The target is thioredoxin from Listeriaceae.

Target sequence: MTSIEIKSLEEFQNHMASEELVYVDFWKDNCPNCKMLDLSFQEFNNSAQAEKVKVLKVKLEEMGENFFFEQDIRQTPTLVLYKGGEELTRLNGFIPPNKIEEILEQNA

Starting antibody Fv, with each chain numbered sequentially: VH: QVQLVESGGGVVQPGRSLRLSCAASGFTFSDQEMHWIRQSPGKGLEWVAIINSDGDGEYYADSVKGRFTISRDNSKNTLYLQMNSLRAEDTAVYYCAKPWGDDPLEDDGSLVWGQGTTVTVSS VL: DIQMTQSPSTLSTSVGDRVTITCRASQSDDVYYAWYQQKPGKAPKLLIYKTSTLASGVPSRFSGSGSGTEFTLTISSLQPDDFATYYCQQNDFPLTFGQGTKLEIK

Predicted complex (target, then binder):
Amino acid sequence: MTSIEIKSLEEFQNHMASEELVYVDFWKDNCPNCKMLDLSFQEFNNSAQAEKVKVLKVKLEEMGENFFFEQDIRQTPTLVLYKGGEELTRLNGFIPPNKIEEILEQNA
Amino acid sequence: QVQLVESGGGVVQPGRSLRLSCAASGFTFSDQEMHWIRQSPGKGLEWVAIINSDGDGEYYADSVKGRFTISRDNSKNTLYLQMNSLRAEDTAVYYCAKPWGDDPLEDDGSLVWGQGTTVTVSS
Amino acid sequence: DIQMTQSPSTLSTSVGDRVTITCRASQSDDVYYAWYQQKPGKAPKLLIYKTSTLASGVPSRFSGSGSGTEFTLTISSLQPDDFATYYCQQNDFPLTFGQGTKLEIK
């Protein structure tokens, strides 16, 4: 899968303009659960489904608390699935690899 | 007031099983990951397991993989640890724990601990 | 995994003394630390999080500092209630703890 670190609002908005399915991983430093979600994505990357989605890594320390508040992100990690800039679903905490796959299948 | 109250500890022989419970109150349990941590004279404080808020993602310390299962029932505000094939080195006080504070974005991995329940594995 | 080494293991000290406890990590990766106080038969109680931030209700005589691989807990003027065991925690996955520092009356 393609994984991209987002460093600005403009960059985030450019990716949201796409009609592709996009996961956004809202994360921060000093976050054990964020490390576990990274492990889930490492396993997910071995699946055939991994080619169907782009993952944006959006970091609290880079994008700011106001941005997270505006996106209604209340904990880290939060994983949100978008299509065409519209939120399809969101999941809080680390998510196991089979659930990452399942949600893509349900929204593909 | 956050409260975490563990129960289910006891004295058992090696190879036997125990199930620990942690009753939680004073916070929104279903929004929080939960941990088990143990304290023994030989190894001190040792992280054991974590479960996500939905209960469908978990990780274990290598020393307990395949023998222990963390679970939760969000309708009962209860965390569990099923401990199978117990060994003498599993003897410890077992604590449940949650992230510190009311603001999850301020969470840095620091913990609020329960009172603990004692597990003794001996012949 | 990050291994934590705490020193000293035991410290004999008197009321009013300045106490410093050190925790060293096996590697540096910009990790925040926590410090806990534990009294016999009780659960650990959080004193310091984010390396230097006092937890709510903790007396101002406690302070935390450090960076890289070396972190300290300082008690500026020891009080009778401070005789306990102290643990550091590093906050990356998996969580790991120092082996503890027991403060004893001289």

All structures here are computed, and every reported effect rests on a model's rating of the predicted interface rather than on a measurement.

The first mutant is light-chain p.Tyr32Met, in CDR-L1. The tyrosine rests against target Asn30 and shares a backbone hydrogen bond with it. Predicted binding is about the same, so the starting design remains the template, the best design so far and the base for the next mutant. Methionine keeps the contact but loses the hydrogen bond, and heavy-chain Tyr59 loses its bond to the backbone of target Met36. Neither bond seems essential.

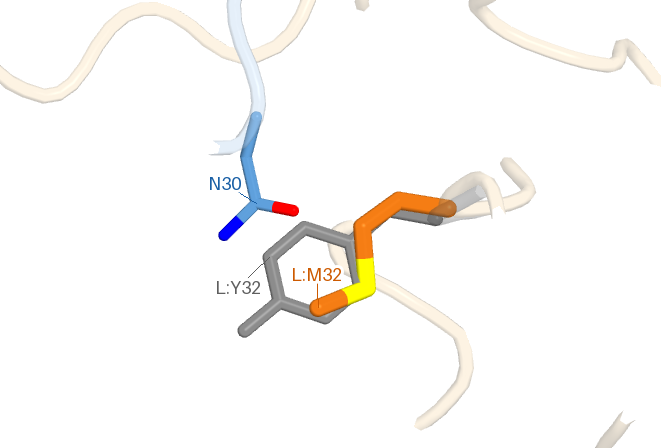
Light-chain p.Tyr32Met by target Asn30, with the old binder laid onto the new pose, the old side chain gray, the new one orange and the target blue. Here and below, any dashes link polar atoms that lie close in one sampled model; only those that persist from model to model count as bonds in the text.

Next comes heavy-chain p.Asp107Asn / light-chain p.Tyr32Asp. Asp107, in CDR-H3, has a backbone hydrogen bond with target Lys28, while Tyr32 sits on target Asn30. The pair is predicted to be neutral and is set aside. Asn107 keeps the bond, which apparently needs no negative charge, and Asp32 both touches and hydrogen-bonds to Asn30.

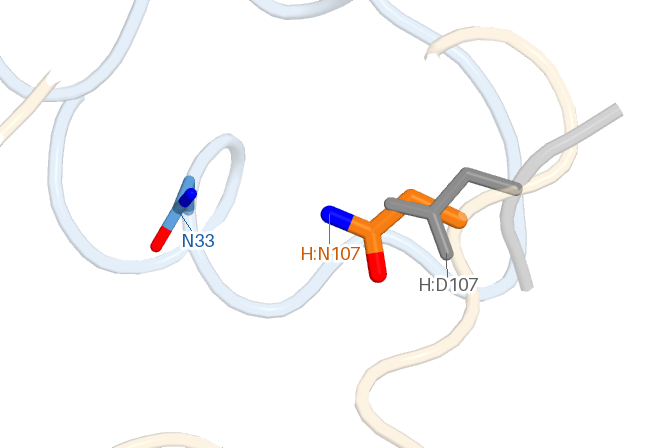
Heavy-chain p.Asp107Asn, shown with target Asn33.

In heavy-chain p.Leu105Val / light-chain p.Asp30Ile, the old leucine lies against target Arg74 and Gln75, and the old aspartate only grazes target Asn30. This mutant scores below the template. Valine reaches Arg74 but no longer Gln75, and isoleucine finds no lasting contact. The shorter side chain at 105 may fit this target loop less well, though the light-chain mutation could share the blame.

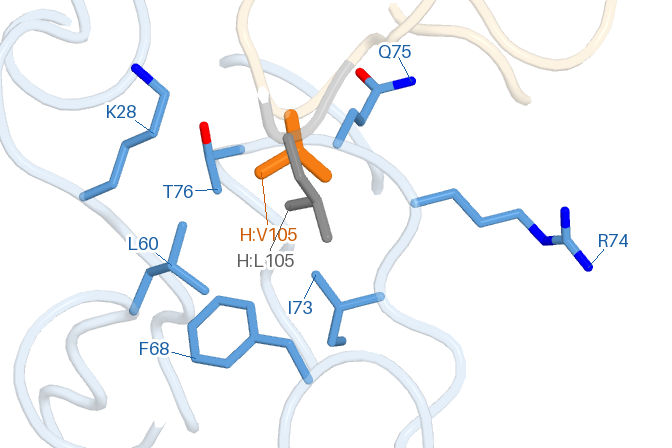
Heavy-chain p.Leu105Val among target Lys28, Leu60, Phe68, Ile73, Arg74, Gln75 and Thr76.

Heavy-chain p.Ile51Thr / light-chain p.Tyr32Phe changes a CDR-H2 residue that brushes target Phe94, along with the tyrosine on target Asn30. The combination is predicted to be harmless, with no gain to carry forward. Threonine stays just as peripheral, and phenylalanine preserves both the contact and the backbone bond with Asn30, so the tyrosine hydroxyl looks dispensable.

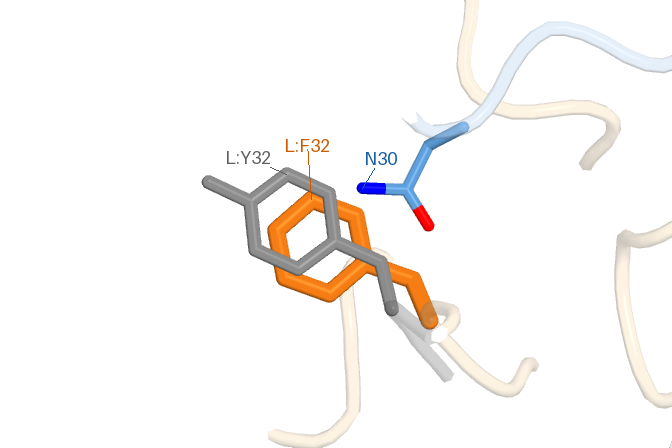
Light-chain p.Tyr32Phe beside target Asn30.

Heavy-chain p.Tyr59Trp / light-chain p.Val31Ser follows. Tyr59, in CDR-H2, leans on target Met36 and Phe94 and hydrogen-bonds to the Met36 backbone, whereas Val31 hardly meets target Asn30. The mutant scores level with the template. Tryptophan gives up the bond but extends its contacts to target Leu39, possibly an even trade on this hydrophobic patch. Ser31 stays at the margin.

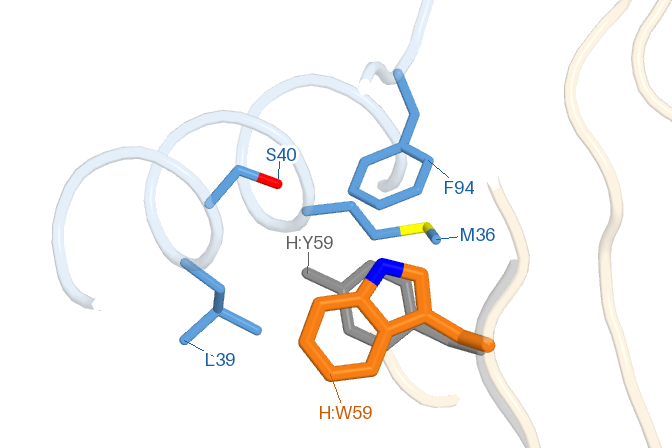
Heavy-chain p.Tyr59Trp with target Met36, Leu39, Ser40 and Phe94.

Light-chain p.Tyr32Arg puts a positive charge in place of the ring that touches and bonds with target Asn30. Predicted binding is essentially unchanged. Arginine holds the contact without the hydrogen bond. With hydrophobic, acidic and basic replacements all tolerated, this site seems to care little about chemistry as long as something lies alongside Asn30.

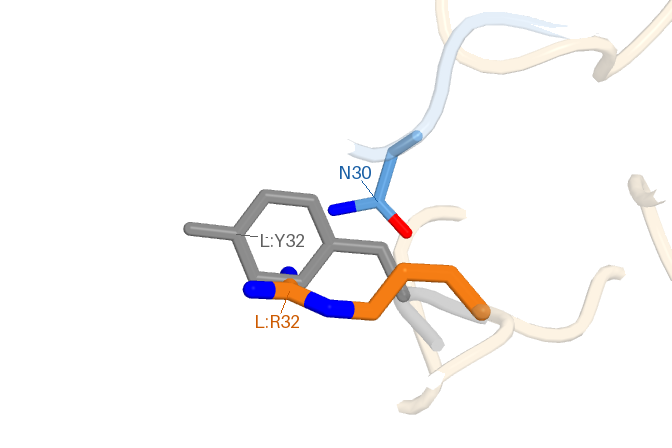
Light-chain p.Tyr32Arg next to target Asn30.

Heavy-chain p.Glu58Ile replaces a glutamate at the fringe of target Phe94. It is predicted to be neutral. Isoleucine only skims Phe94 and Pro96, probably too lightly for its hydrophobic surface to count. Elsewhere, light-chain Asp29 gains a backbone hydrogen bond with target Lys35, while heavy-chain Tyr59 loses its bond to target Met36.

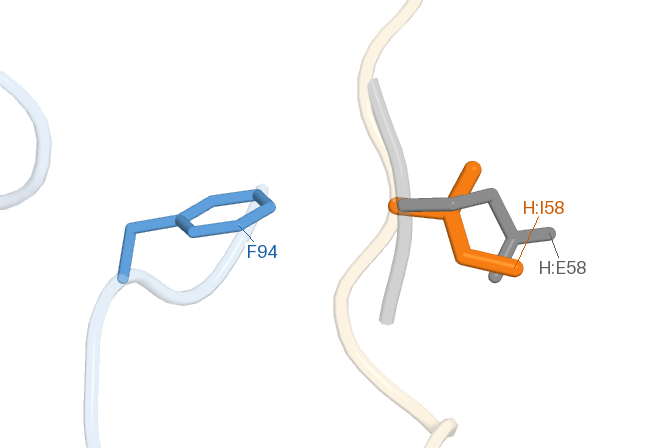
Heavy-chain p.Glu58Ile near target Phe94, with the old binder laid onto the new pose.

Heavy-chain p.Ile51Leu / p.Gly57Arg alters residues with only glancing contacts, Ile51 to target Phe94 and Gly57 to target Phe94 and Pro96. The mutant scores about the same as the template. Leu51 drifts out of contact, but Arg57 stretches across target Leu91, Phe94, Pro96 and Lys99 and hydrogen-bonds to the backbone of Asn92 and Phe94.

Meanwhile, heavy-chain Asn52 loses its own bond to Phe94, and heavy-chain Glu33 and Ile50 ease away from target Asn33 and Met36, respectively. The new contacts may simply displace old ones.

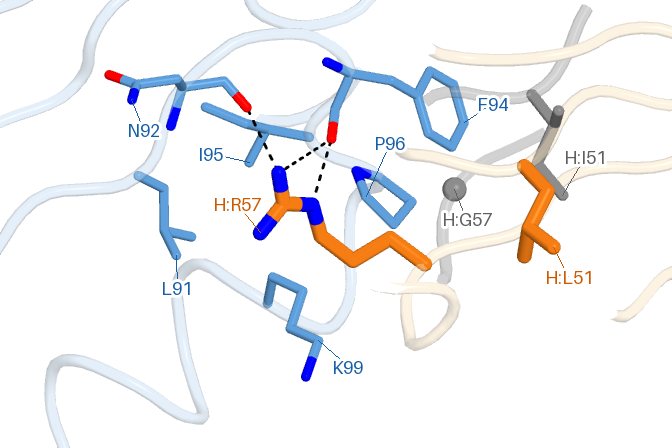
Heavy-chain p.Ile51Leu / p.Gly57Arg with target Leu91, Asn92, Phe94, Ile95, Pro96 and Lys99.

In heavy-chain p.Asp108Thr / light-chain p.Val31Thr, both old residues sit at the edge of the interface, Asp108 near target Lys28 and Asn30, and Val31 near Asn30. Predicted binding does not shift appreciably. Thr108 brushes target Asn30, Cys31 and Pro32, Thr31 hydrogen-bonds to Asn30, and the backbone bond with Lys28 passes from heavy-chain Asp107 to Glu106. A polar bond at the rim may gain little over one to water.

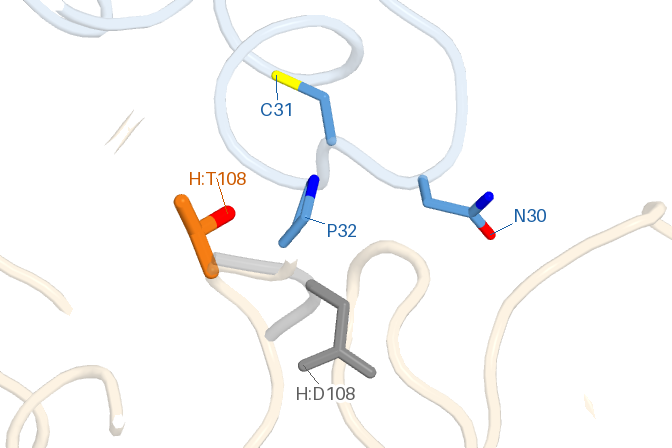
Heavy-chain p.Asp108Thr by target Asn30, Cys31 and Pro32, with the old binder laid onto the new pose.

Heavy-chain p.Gly57Phe / light-chain p.Asn91Ser changes the glycine near target Phe94 and Pro96 and a CDR-L3 asparagine that just reaches target Pro32. The pair is predicted to be deleterious and is dropped. The model cannot place this binder reliably, so contacts offer no explanation. Arginine was tolerated at 57, which argues against size alone as the cause, and either mutation could be responsible.

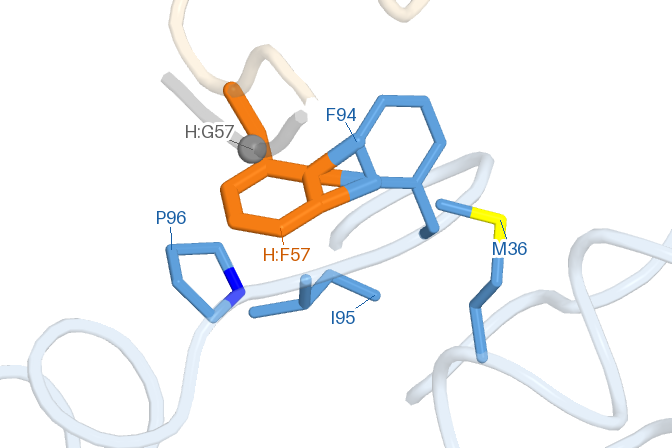
Heavy-chain p.Gly57Phe with target Met36, Phe94, Ile95 and Pro96.

Light-chain p.Asp30Arg reverses the charge of a residue in faint contact with target Asn30. The effect is predicted to be neutral. Arginine forms a salt bridge with target Asp29 but also comes close to target Lys59, so attraction and repulsion may cancel. Light-chain Leu95 also picks up a contact with target Pro32.

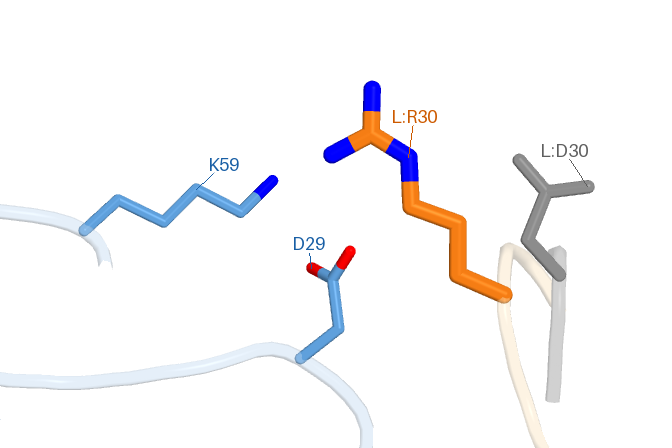
Light-chain p.Asp30Arg with target Asp29 and Lys59.

Light-chain p.Asp92Glu lengthens a CDR-L3 side chain that lies against target Lys35 and forms a salt bridge with it. The mutant scores on a par with the template, which is still the starting design. Glutamate keeps the contact without the salt bridge. Heavy-chain Glu33 also loosens against target Asn33, and heavy-chain Tyr59 loses its bond to target Met36. The ion pair evidently contributes little in the model.

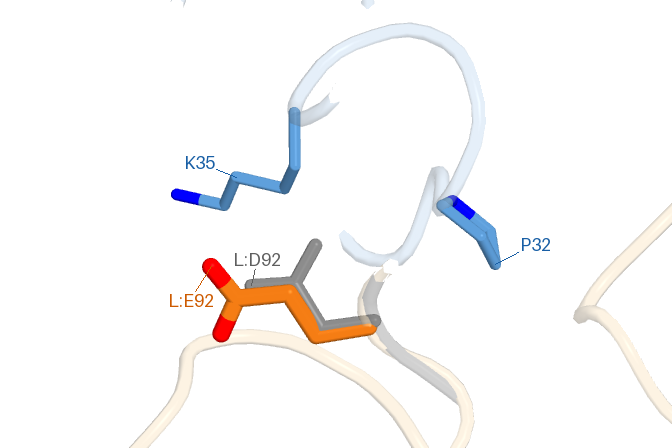
Light-chain p.Asp92Glu by target Pro32 and Lys35, with the old binder laid onto the new pose.

Heavy-chain p.Tyr59Lys removes the ring that covers target Met36 and Phe94 and bonds to the Met36 backbone. Predicted binding is stronger, and this mutant becomes the template. Lysine still touches both residues, presumably through the hydrocarbon part of its side chain, but lacks the hydrogen bond.

Nearby, heavy-chain Asp54 gains a hydrogen bond to target Asn92, while heavy-chain Ile50 and Asn52 no longer press on Phe94, nor Glu33 on target Asn33. A slimmer, more flexible residue may let CDR-H2 settle differently, though the contacts do not clearly explain the gain.

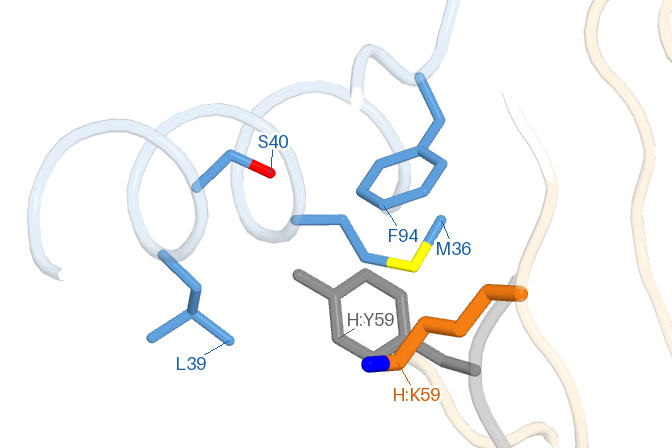
Heavy-chain p.Tyr59Lys with target Met36, Leu39, Ser40 and Phe94.

On this template, heavy-chain p.Lys59Tyr / light-chain p.Tyr32Trp changes the lysine on target Met36 and Phe94 and the tyrosine on target Asn30. The mutant is predicted to be harmful, so Lys59 stays. Tyr59 recovers its bond to Met36, and Trp32 both touches and hydrogen-bonds to Asn30, yet the added bonds do not pay off. Undoing the lysine is the likelier cause, given how tolerant position 32 has been, but tryptophan is not tested there alone.

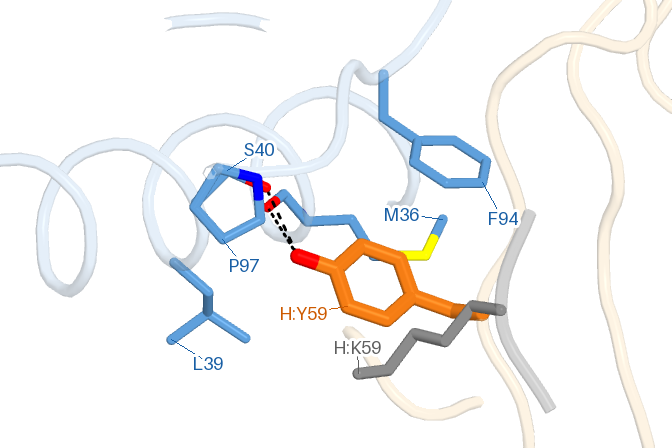
Heavy-chain p.Lys59Tyr with target Met36, Leu39, Ser40, Phe94 and Pro97.

Heavy-chain p.Glu33Asp / p.Glu106Tyr replaces a pair of glutamates. Glu33, in CDR-H1, hydrogen-bonds to target Asn33, and Glu106, in CDR-H3, sits close to the like charge of target Glu65. The combination is predicted to be beneficial and becomes the template, with Lys59 retained. Asp33 bonds to both Asn33 and Gln75 of the target. Tyr106 lies against target Leu60 and Glu65 and hydrogen-bonds to the latter.

The neighboring heavy-chain residues engage more closely too. Pro104 and Leu105 form backbone-to-backbone hydrogen bonds with target Thr76 and Arg74, respectively, and Leu105 reaches target Phe69. Swapping a repulsion for a hydrogen bond plausibly lets CDR-H3 move in, but the shorter Asp33 may matter as well, and their shares cannot be separated.

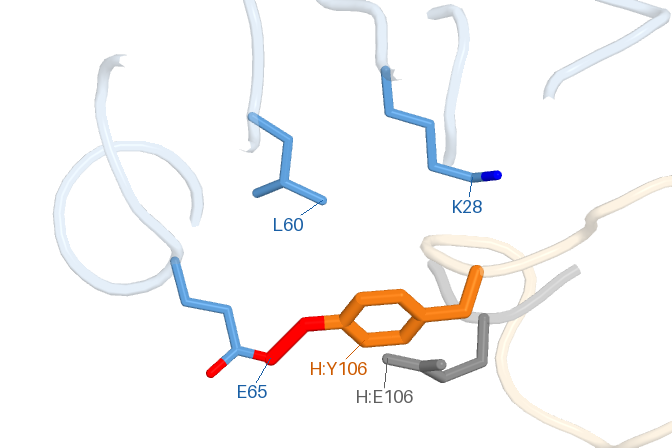
Heavy-chain p.Glu106Tyr with target Lys28, Leu60 and Glu65.

Heavy-chain p.Ser53Tyr enlarges a CDR-H2 residue that lightly brushes target Gln75 and Asn92. It scores far below the template and is discarded. Tyrosine touches and hydrogen-bonds to Asn92, and light-chain Asp29 gains a backbone bond with target Lys35. However, heavy-chain Pro104 loses its bond with target Thr76, heavy-chain Ile50 leaves target Met36, and light-chain Phe93 leaves target Leu39. Such scattered losses suggest that the ring nudges the whole antibody out of position.

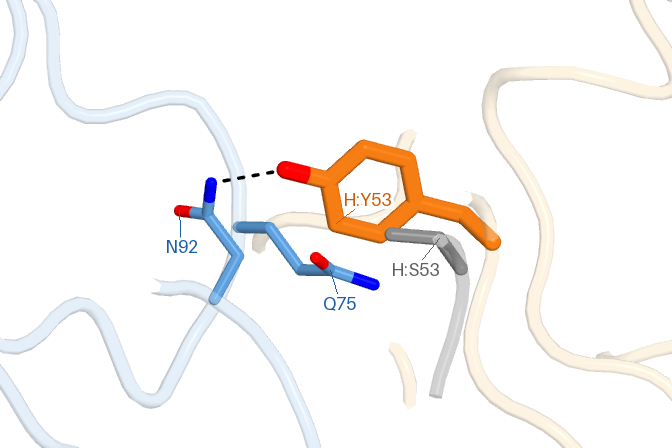
Heavy-chain p.Ser53Tyr with target Gln75 and Asn92.

Heavy-chain p.Ser53Tyr / p.Lys59Tyr changes that same serine, near target Gln75 and Asn92, together with the lysine on target Met36 and Phe94. Predicted binding is weaker than the template's, though the drop is smaller than with p.Ser53Tyr alone. Tyr53 again engages Asn92, and Tyr59 covers Met36 and Phe94 without its hydrogen bond. Tyr53 is the probable culprit. The contacts do not explain why Tyr59 softens the loss, but the lysine's advantage may depend on its surroundings.

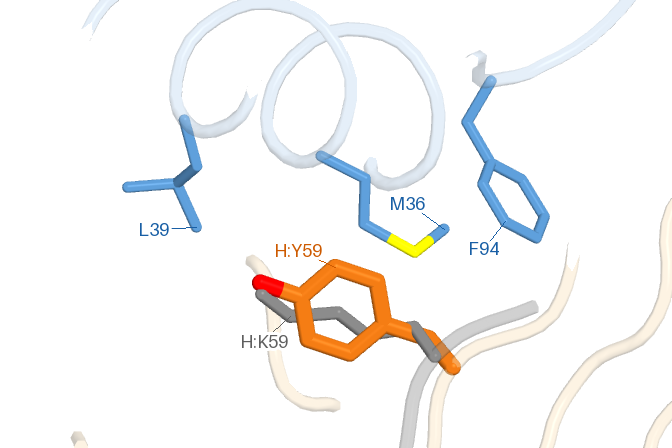
Heavy-chain p.Lys59Tyr with target Met36, Leu39 and Phe94.

The best design overall is therefore heavy-chain p.Glu33Asp / p.Tyr59Lys / p.Glu106Tyr, with the light chain unchanged. It scores far above the starting design, and its predicted interface is of moderate confidence.

Final sequence: VH: QVQLVESGGGVVQPGRSLRLSCAASGFTFSDQDMHWIRQSPGKGLEWVAIINSDGDGEKYADSVKGRFTISRDNSKNTLYLQMNSLRAEDTAVYYCAKPWGDDPLYDDGSLVWGQGTTVTVSS VL: DIQMTQSPSTLSTSVGDRVTITCRASQSDDVYYAWYQQKPGKAPKLLIYKTSTLASGVPSRFSGSGSGTEFTLTISSLQPDDFATYYCQQNDFPLTFGQGTKLEIK

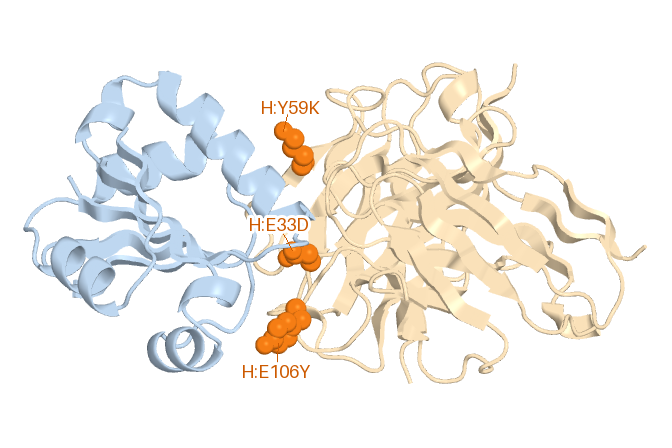
The whole final complex, with the target pale blue, the binder pale orange and side chains that differ from the start as orange spheres.

Against this thioredoxin, the predictions favor a closely seated heavy-chain CDR-H3. Pro104 and Leu105 pair with the backbone of the target's Arg74 to Thr76 loop, the leucine also meets target Phe68 and Phe69, and Asp107 bonds to target Lys28 and Asn33. The favored pairing is an uncharged aromatic hydrogen-bond donor at heavy-chain 106, facing target Leu60 and Glu65, with a short acid at heavy-chain 33 reaching target Asn33 and Gln75.

The target's hydrophobic patch needs nonpolar cover, supplied by heavy-chain Ile50 on Met36, the stem of heavy-chain Lys59 on Met36 and Phe94, light-chain Phe93 on Pro32, Met36 and Leu39, and light-chain Leu95 on Pro32. Around it, heavy-chain Asn52 bonds to the Phe94 backbone, and heavy-chain Asp56 and light-chain Asp92 pair with target Lys99 and Lys35, although that last bridge appears optional. Light-chain positions 30 to 32 accept varied side chains without predicted gain.

The predictions argue most clearly against a bulky ring at heavy-chain 53, where the small serine is preferred. With less certainty, because these changes come in pairs, they also disfavor an acid facing target Glu65, a shortened heavy-chain Leu105, and heavy-chain Phe57 combined with light-chain Ser91. New contacts at the rim bring little predicted benefit, especially when they cost contacts at the center.